Side-chain replacements in a minibinder against holo-[acyl-carrier-protein] synthase

The target was bacterial holo-[acyl-carrier-protein] synthase.

Target sequence: MIVGVGVDVVAIERIRTLYEKHGERLLKRIYTQIERDYCFGFSDPLPHLAARFAAKEAVYKALPGRGPIFWKEIEVQNDPSGRPHLHIFGETWKRAEQGGVQRSWISLAHDAGVAIAQVVLEGEPEYNKNEAHQHKEDRDAVYLDPGSQGS

Starting binder, the first parent: MKLTKKQLKKIAELSIDVFEQALGSEIKEASIEVIEGKQKNGKKGKQIKVTFKTEEETYIIYYDLD

In silico complex, binder last:
Amino acid sequence: MIVGVGVDVVAIERIRTLYEKHGERLLKRIYTQIERDYCFGFSDPLPHLAARFAAKEAVYKALPGRGPIFWKEIEVQNDPSGRPHLHIFGETWKRAEQGGVQRSWISLAHDAGVAIAQVVLEGEPEYNKNEAHQHKEDRDAVYLDPGSQGS
Amino acid sequence: MKLTKKQLKKIAELSIDVFEQALGSEIKEASIEVIEGKQKNGKKGKQIKVTFKTEEETYIIYYDLD
Repeated sequence: MIVGVGVDVVAIERIRTLYEKHGERLLKRIYTQIERDYCFGFSDPLPHLAARFAAKEAVYKALPGRGPIFWKEIEVQNDPSGRPHLHIFGETWKRAEQGGVQRSWISLAHDAGVAIAQVVLEGEPEYNKNEAHQHKEDRDAVYLDPGSQGS
Repeated sequence: MKLTKKQLKKIAELSIDVFEQALGSEIKEASIEVIEGKQKNGKKGKQIKVTFKTEEETYIIYYDLD
């Protein structure tokens, strides 16, 4: 069952500007060592850094409830085939788990000067954890908070 | 944020990829549009509306942009 979804689009130029202004200190605040090692393995790390930035923001948007973003608790790891996977831990994982999240899915791309991340959080929604299943349930419902979707 | 038609198409392609993995079902048709709506935080803002059709069901997904 889908608990949350998120998308984010990041201009690669924004990441270039931030890196030029703040240097490596900023990268160490946002990206884990695994992410920095992966991104700087490319001749141009900026699209990959932008994609990870977008991934962290997409996860933040997909999370149930509200709270601060802990950038380094949202880590993109790549398997040997190059496929990205999410590793969410710490306070961010506690928040996700309390909202019923069990698995995460991610897709990344960069093209035409932007990086794009899409995140799906899967599990059992929090509203199902109390007693009887007399809750209103929508089989084909939108997986974002219906109250915040008001459109 | 302003999205080009190419960026929107890429978002739709990524949505198909990630939702096929999460649902375990093939998506037969998809459409995407930018709308104005009430976001998760309760504030009015831009959203991406994605409509998916599988063999059995139609899903409507809203992504907050702001």

All structures and binding effects described here were inferred by computation, and none was measured.

1. The first candidate, p.Gln39Leu, was predicted to be harmless. Neither the polar glutamine nor the hydrophobic leucine kept a steady hold on the target from this spot in the binder's first strand. The binder moved somewhat, but the parent stayed as it was.

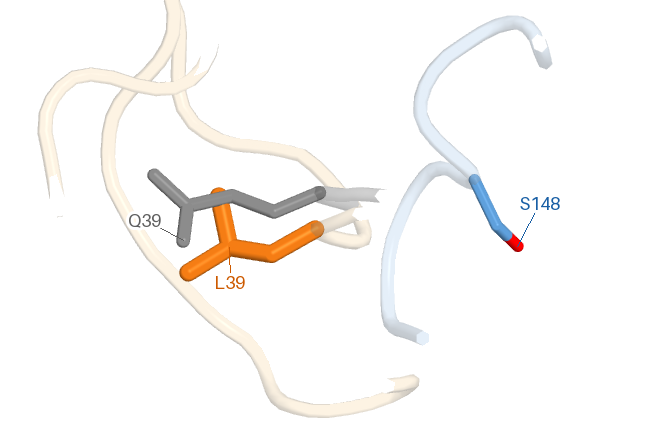
The p.Gln39Leu replacement near target Ser148, with the old side chain in gray, the new one in orange and target residues in blue. Only one of the repeated predictions is pictured each time, with dashes for its possible hydrogen bonds; the description keeps to bonds found in a majority of the models.

2. With p.Ile11Tyr, computed binding went down sharply. In the binder's helix, Ile11 had rested against target Ile116 and made a backbone hydrogen bond to target Gln118. The tyrosine version could not be placed on the target with confidence, perhaps because its long ring did not fit where a compact aliphatic group had.

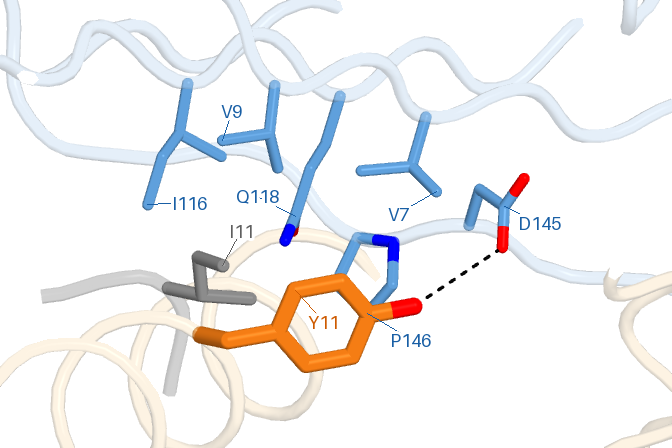
The p.Ile11Tyr replacement with target Val7, Val9, Ile116 and Gln118.

3. The replacement p.Val18Thr brought a large predicted gain. This helix position had packed against target Trp105, Ile106 and Val120. Threonine kept those neighbours, added target Ser107 and Gln118, and hydrogen-bonded to Gln118, while binder Ser15 traded its own hydrogen bond with that glutamine for packing. Threonine has nearly the shape of valine, so it probably preserved the fit while offering a hydroxyl to a polar partner. This candidate became the parent.

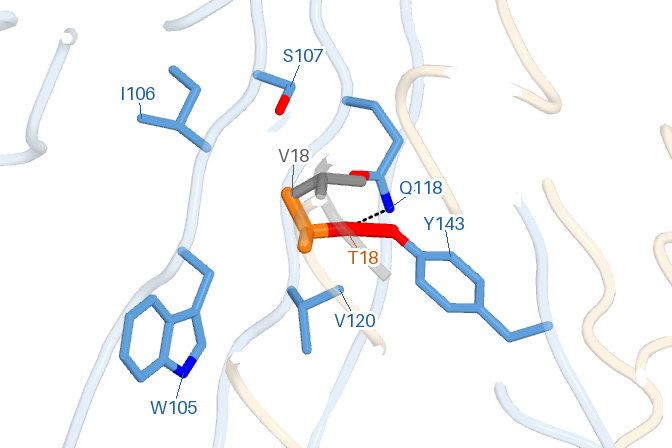
The p.Val18Thr replacement with target Trp105, Ile106, Ser107, Gln118 and Val120.

4. Next came p.Phe19Tyr, predicted to be very harmful. From the helix, Phe19 had lain against target Ile2, Val5 and Val120. Tyrosine kept the valines but lost Ile2 as the binder repositioned. Here an added hydroxyl faced hydrocarbon side chains, which likely could not repay the cost of stripping away its water.

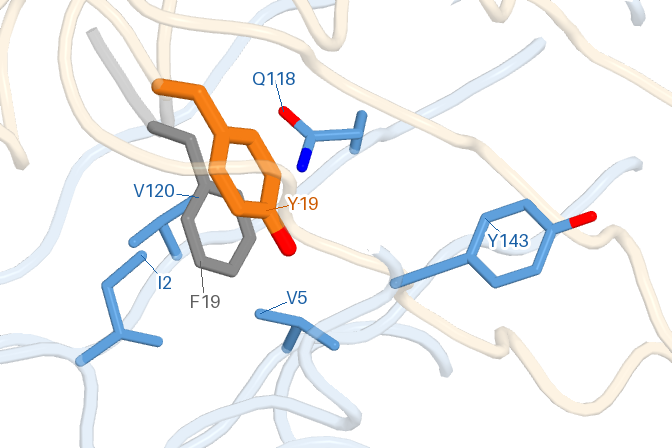
The p.Phe19Tyr replacement with target Ile2, Val5 and Val120.

5. For p.Ser15Gly, the result was a large predicted loss. The binder's serine had sat snugly against target Gln118, which glycine only grazed. Glycine also tends to loosen a helix, so both the weaker contact and the extra flexibility may have mattered.

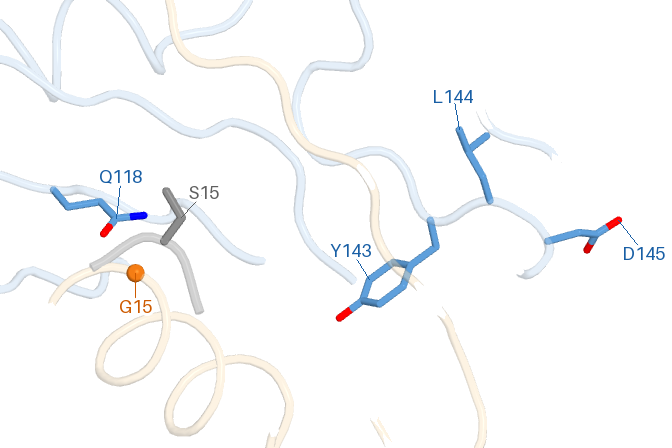
The p.Ser15Gly replacement with target Gln118, Tyr143 and Leu144.

6. The candidate p.Ala22His sent computed binding far down. Ala22, in the binder's helix, had packed against target Trp105. Histidine instead met target Ile2 and Glu122, hydrogen-bonding to the latter. Binder Phe19 picked up target Val142, but binder Thr18 lost target Val120. The larger ring may have nudged the helix out of its seat, at a cost the new bond did not cover.

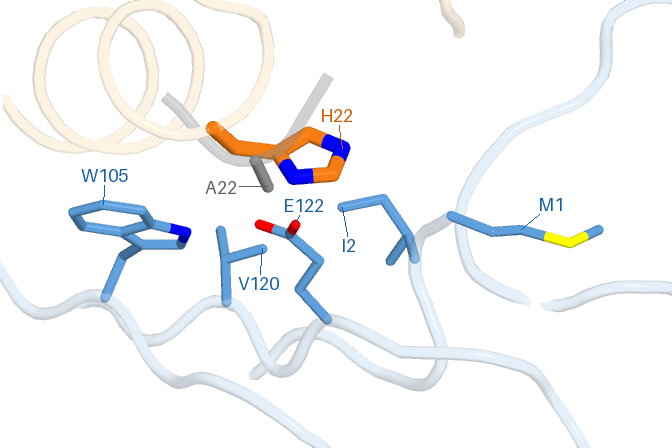
The p.Ala22His replacement with target Ile2, Trp105, Val120 and Glu122.

7. With p.Ile16Lys, computed binding was essentially unchanged. This helix position had no lasting target contact with either side chain, which probably explained why it accepted a charge. Binder Leu14 slipped off target Gln118 without evident cost, and the parent was retained.

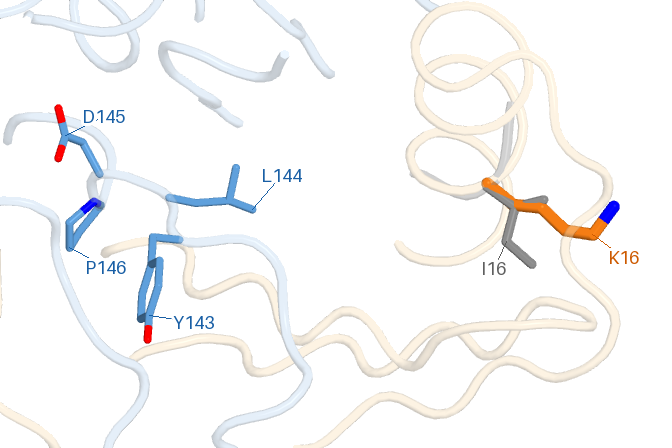
The p.Ile16Lys replacement near target Tyr143, Leu144, Asp145 and Pro146.

8. The replacement p.Ala30Leu, in the binder's first strand, was predicted to be harmless. Neither residue engaged the target consistently, so the extra hydrophobic bulk found no partner there. Binder Ser15 lost its packing against target Gln118 as the complex adjusted, and the replacement was not carried forward.

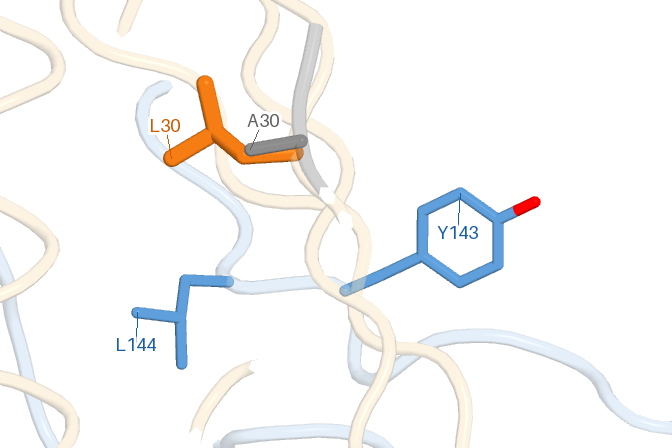
The p.Ala30Leu replacement near target Tyr143 and Leu144.

9. Making p.Gln21Val gave a predicted loss. The long glutamine had reached from the helix to target Trp105, whereas the short, branched valine made no stable contact. Binder Ala22 also left Trp105, and binder Asp17 lost its hydrogen bond to target Ser107. Reach seemed to matter more here than hydrophobicity.

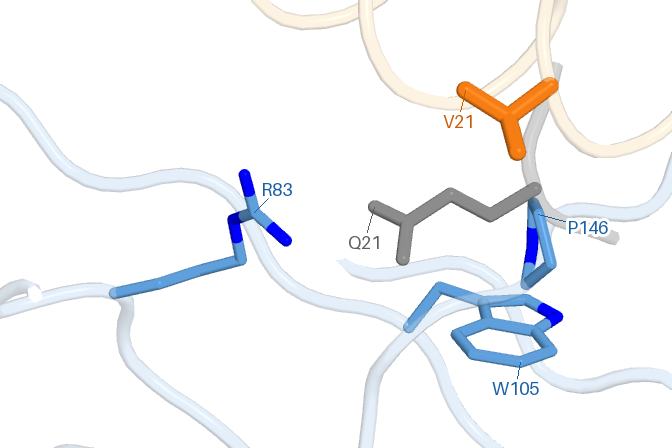
The p.Gln21Val replacement with target Arg83 and Trp105.

10. The candidate p.Thr18Met was predicted to be severely harmful. The binder's threonine had nestled among target Trp105, Ile106, Ser107, Gln118 and Val120, with its hydrogen bond to Gln118. With methionine, no reliable bound arrangement emerged. Valine had managed without a hydroxyl, so the longer side chain was probably much of the trouble in a site suited to short, branched residues.

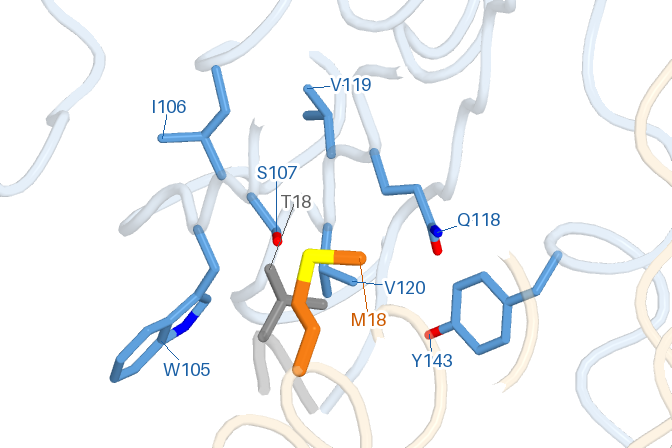
The p.Thr18Met replacement with target Trp105, Ile106, Ser107, Gln118 and Val120.

11. After p.Glu13Arg, computed binding went down. This reversed a charge on the binder's helix, but neither residue touched the target steadily. The binder's placement changed, and the contacts offered no explanation for the loss.

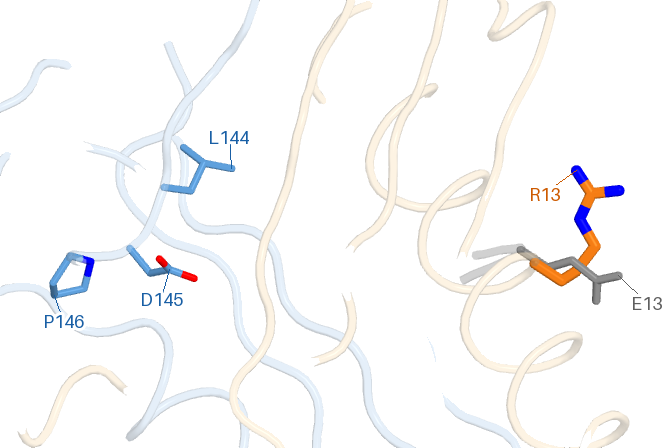
The p.Glu13Arg replacement near target Leu144, Asp145 and Pro146.

12. In the binder's third strand, p.Thr58Glu was predicted to be neutral. Threonine had packed against target Asp140, while glutamate merely brushed that residue and Arg139. This contact with the target's C-terminal stretch appeared dispensable, and the parent remained.

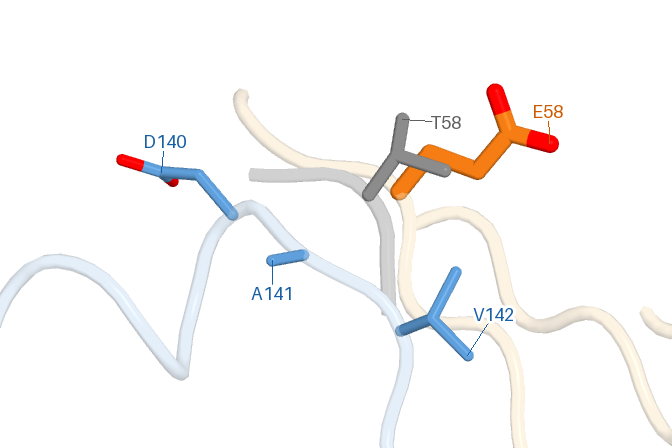
The p.Thr58Glu replacement with target Asp140, Ala141 and Val142.

13. The outcome of p.Phe52Val was a predicted loss. Position 52, in the binder's second strand, had no steady target contact before or after, although binder Ser15 came away from target Gln118. That contact had also gone in candidate 8 without harm, so a likelier cause was that the smaller residue supported the binder's own fold less well.

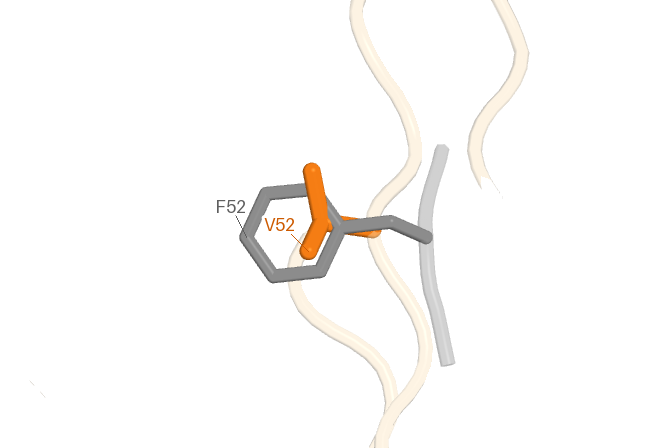
The p.Phe52Val replacement, with the old binder overlaid on the new arrangement and no target residue close enough to draw.

14. The replacement p.Tyr59Trp was predicted to be harmful. From the third strand, tyrosine had only skimmed target Asp140. Tryptophan packed against target Ile2, Val142 and Leu144, and binder Tyr62 gained target Tyr143 as the binder shifted. The added contacts did not explain the decline, but they showed that more touching surface need not improve a prediction.

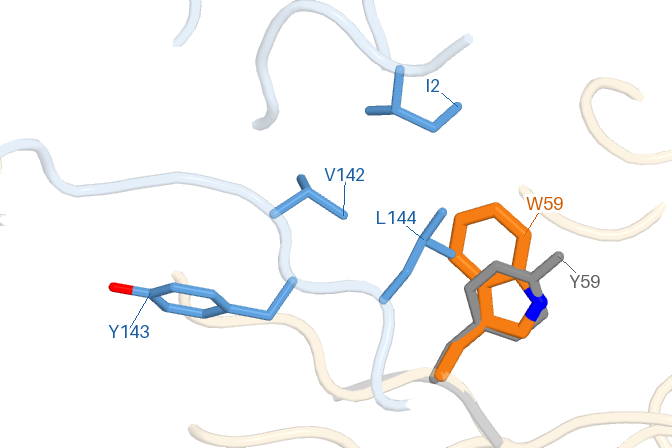
The p.Tyr59Trp replacement with target Ile2, Val142, Tyr143 and Leu144, the old binder overlaid on the new arrangement.

15. With p.Lys40Phe, computed binding fell. This binder loop lysine had hydrogen-bonded to the backbone of target Lys61 and Leu63, despite lying near the similarly charged target Arg95. Phenylalanine, unable to make such side-chain bonds, settled against target Asp138, Arg139, Asp140 and Ala141. Binder Tyr62 gained target Tyr143, but binder Tyr63 lost its packing on target Gln118. The lysine's anchoring was apparently worth more than relief from the repulsion.

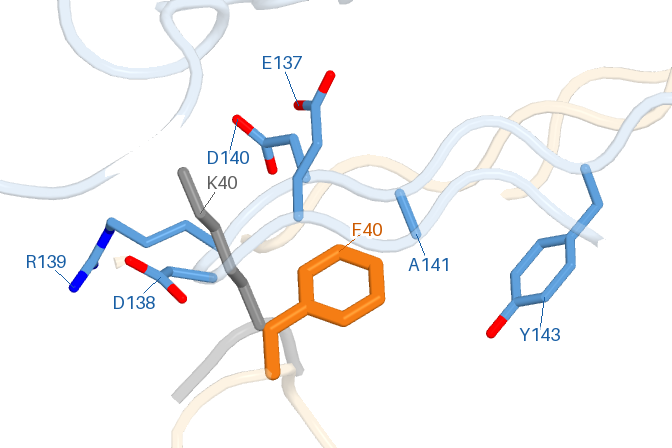
The p.Lys40Phe replacement with target Asp138, Arg139, Asp140 and Ala141, the old binder overlaid on the new arrangement.

16. The candidate p.Ile61Phe gave a predicted gain. Both side chains packed against target Val5 from the binder's third strand, but with phenylalanine the binder resettled and its Ala22 reached target Ile2. The broader ring may have filled this hydrophobic patch better and improved the seating of the helix. This candidate became the parent.

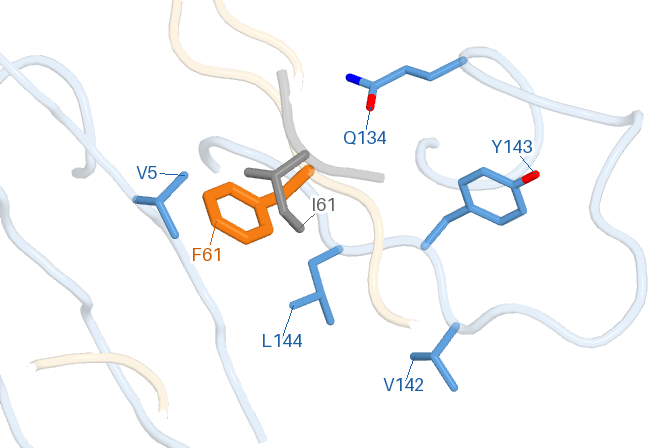
The p.Ile61Phe replacement with target Val5, Val142, Tyr143 and Leu144.

17. The replacement p.Leu3Pro left computed binding about level. In the binder's N-terminal loop, Leu3 had packed against target Val9. Proline gave up that contact, while binder Gln7 gained one with target Ile116. The leucine contact seemed either minor or easily compensated, and the parent was kept.

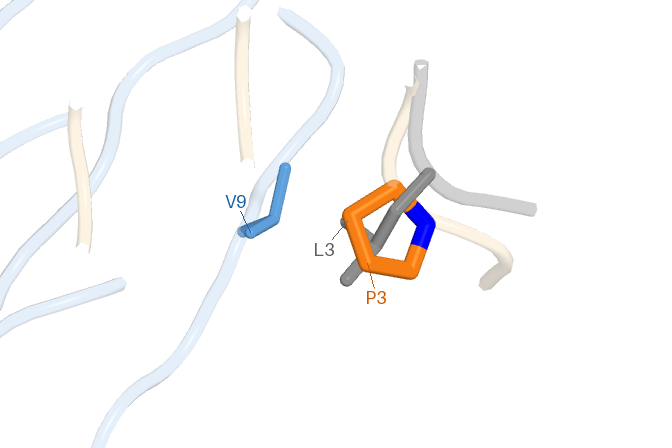
The p.Leu3Pro replacement with target Val9.

The best design overall was candidate 16, carrying p.Val18Thr + p.Ile61Phe. It showed a large predicted gain over the starting binder, and its interface was modelled with confidence.

Final binder sequence: MKLTKKQLKKIAELSIDTFEQALGSEIKEASIEVIEGKQKNGKKGKQIKVTFKTEEETYIFYYDLD

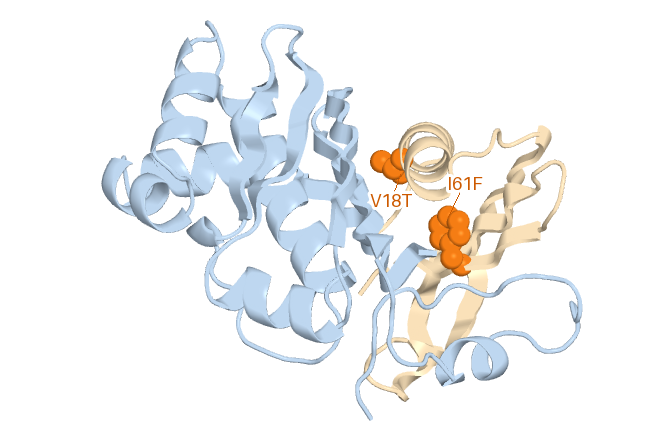
The whole final complex, with the target in pale blue, the binder in pale orange and the p.Val18Thr and p.Ile61Phe side chains as orange spheres.

What the predictions favored against this target was a helix fitted closely to its strands. At the centre, binder position 18 needed a short, branched side chain, best of those tried a threonine that could hydrogen-bond to target Gln118. Around it, the predictions preferred isoleucine at binder position 11 against target Val7 and Ile116, serine at 15 against Gln118, a purely hydrophobic ring at 19 against Ile2, Val5 and Val120, a side chain at 21 long enough to reach Trp105, and a small one at 22. Binder Leu14 also packed broadly here, and binder Lys6 formed a salt bridge with target Asp111, though neither was varied.

Beyond the helix, the predictions favored phenylalanine at binder position 61 over target Val5, and a lysine at 40 that could bond to the target's backbone. Binder Tyr63, also untested, lay on target Val5, Gly6 and Val7 and hydrogen-bonded to Gln118.

They argued against extra bulk at binder positions 11, 18 and 22, a hydroxyl on the ring at 19, and glycine at 15. Large aromatics at 40 and 59 were disfavored despite new contacts with the target's C-terminal stretch. Binder positions 3, 16, 30, 39 and 58 tolerated the replacements tried, but Glu13 and Phe52 were better left alone, even though neither held the target directly.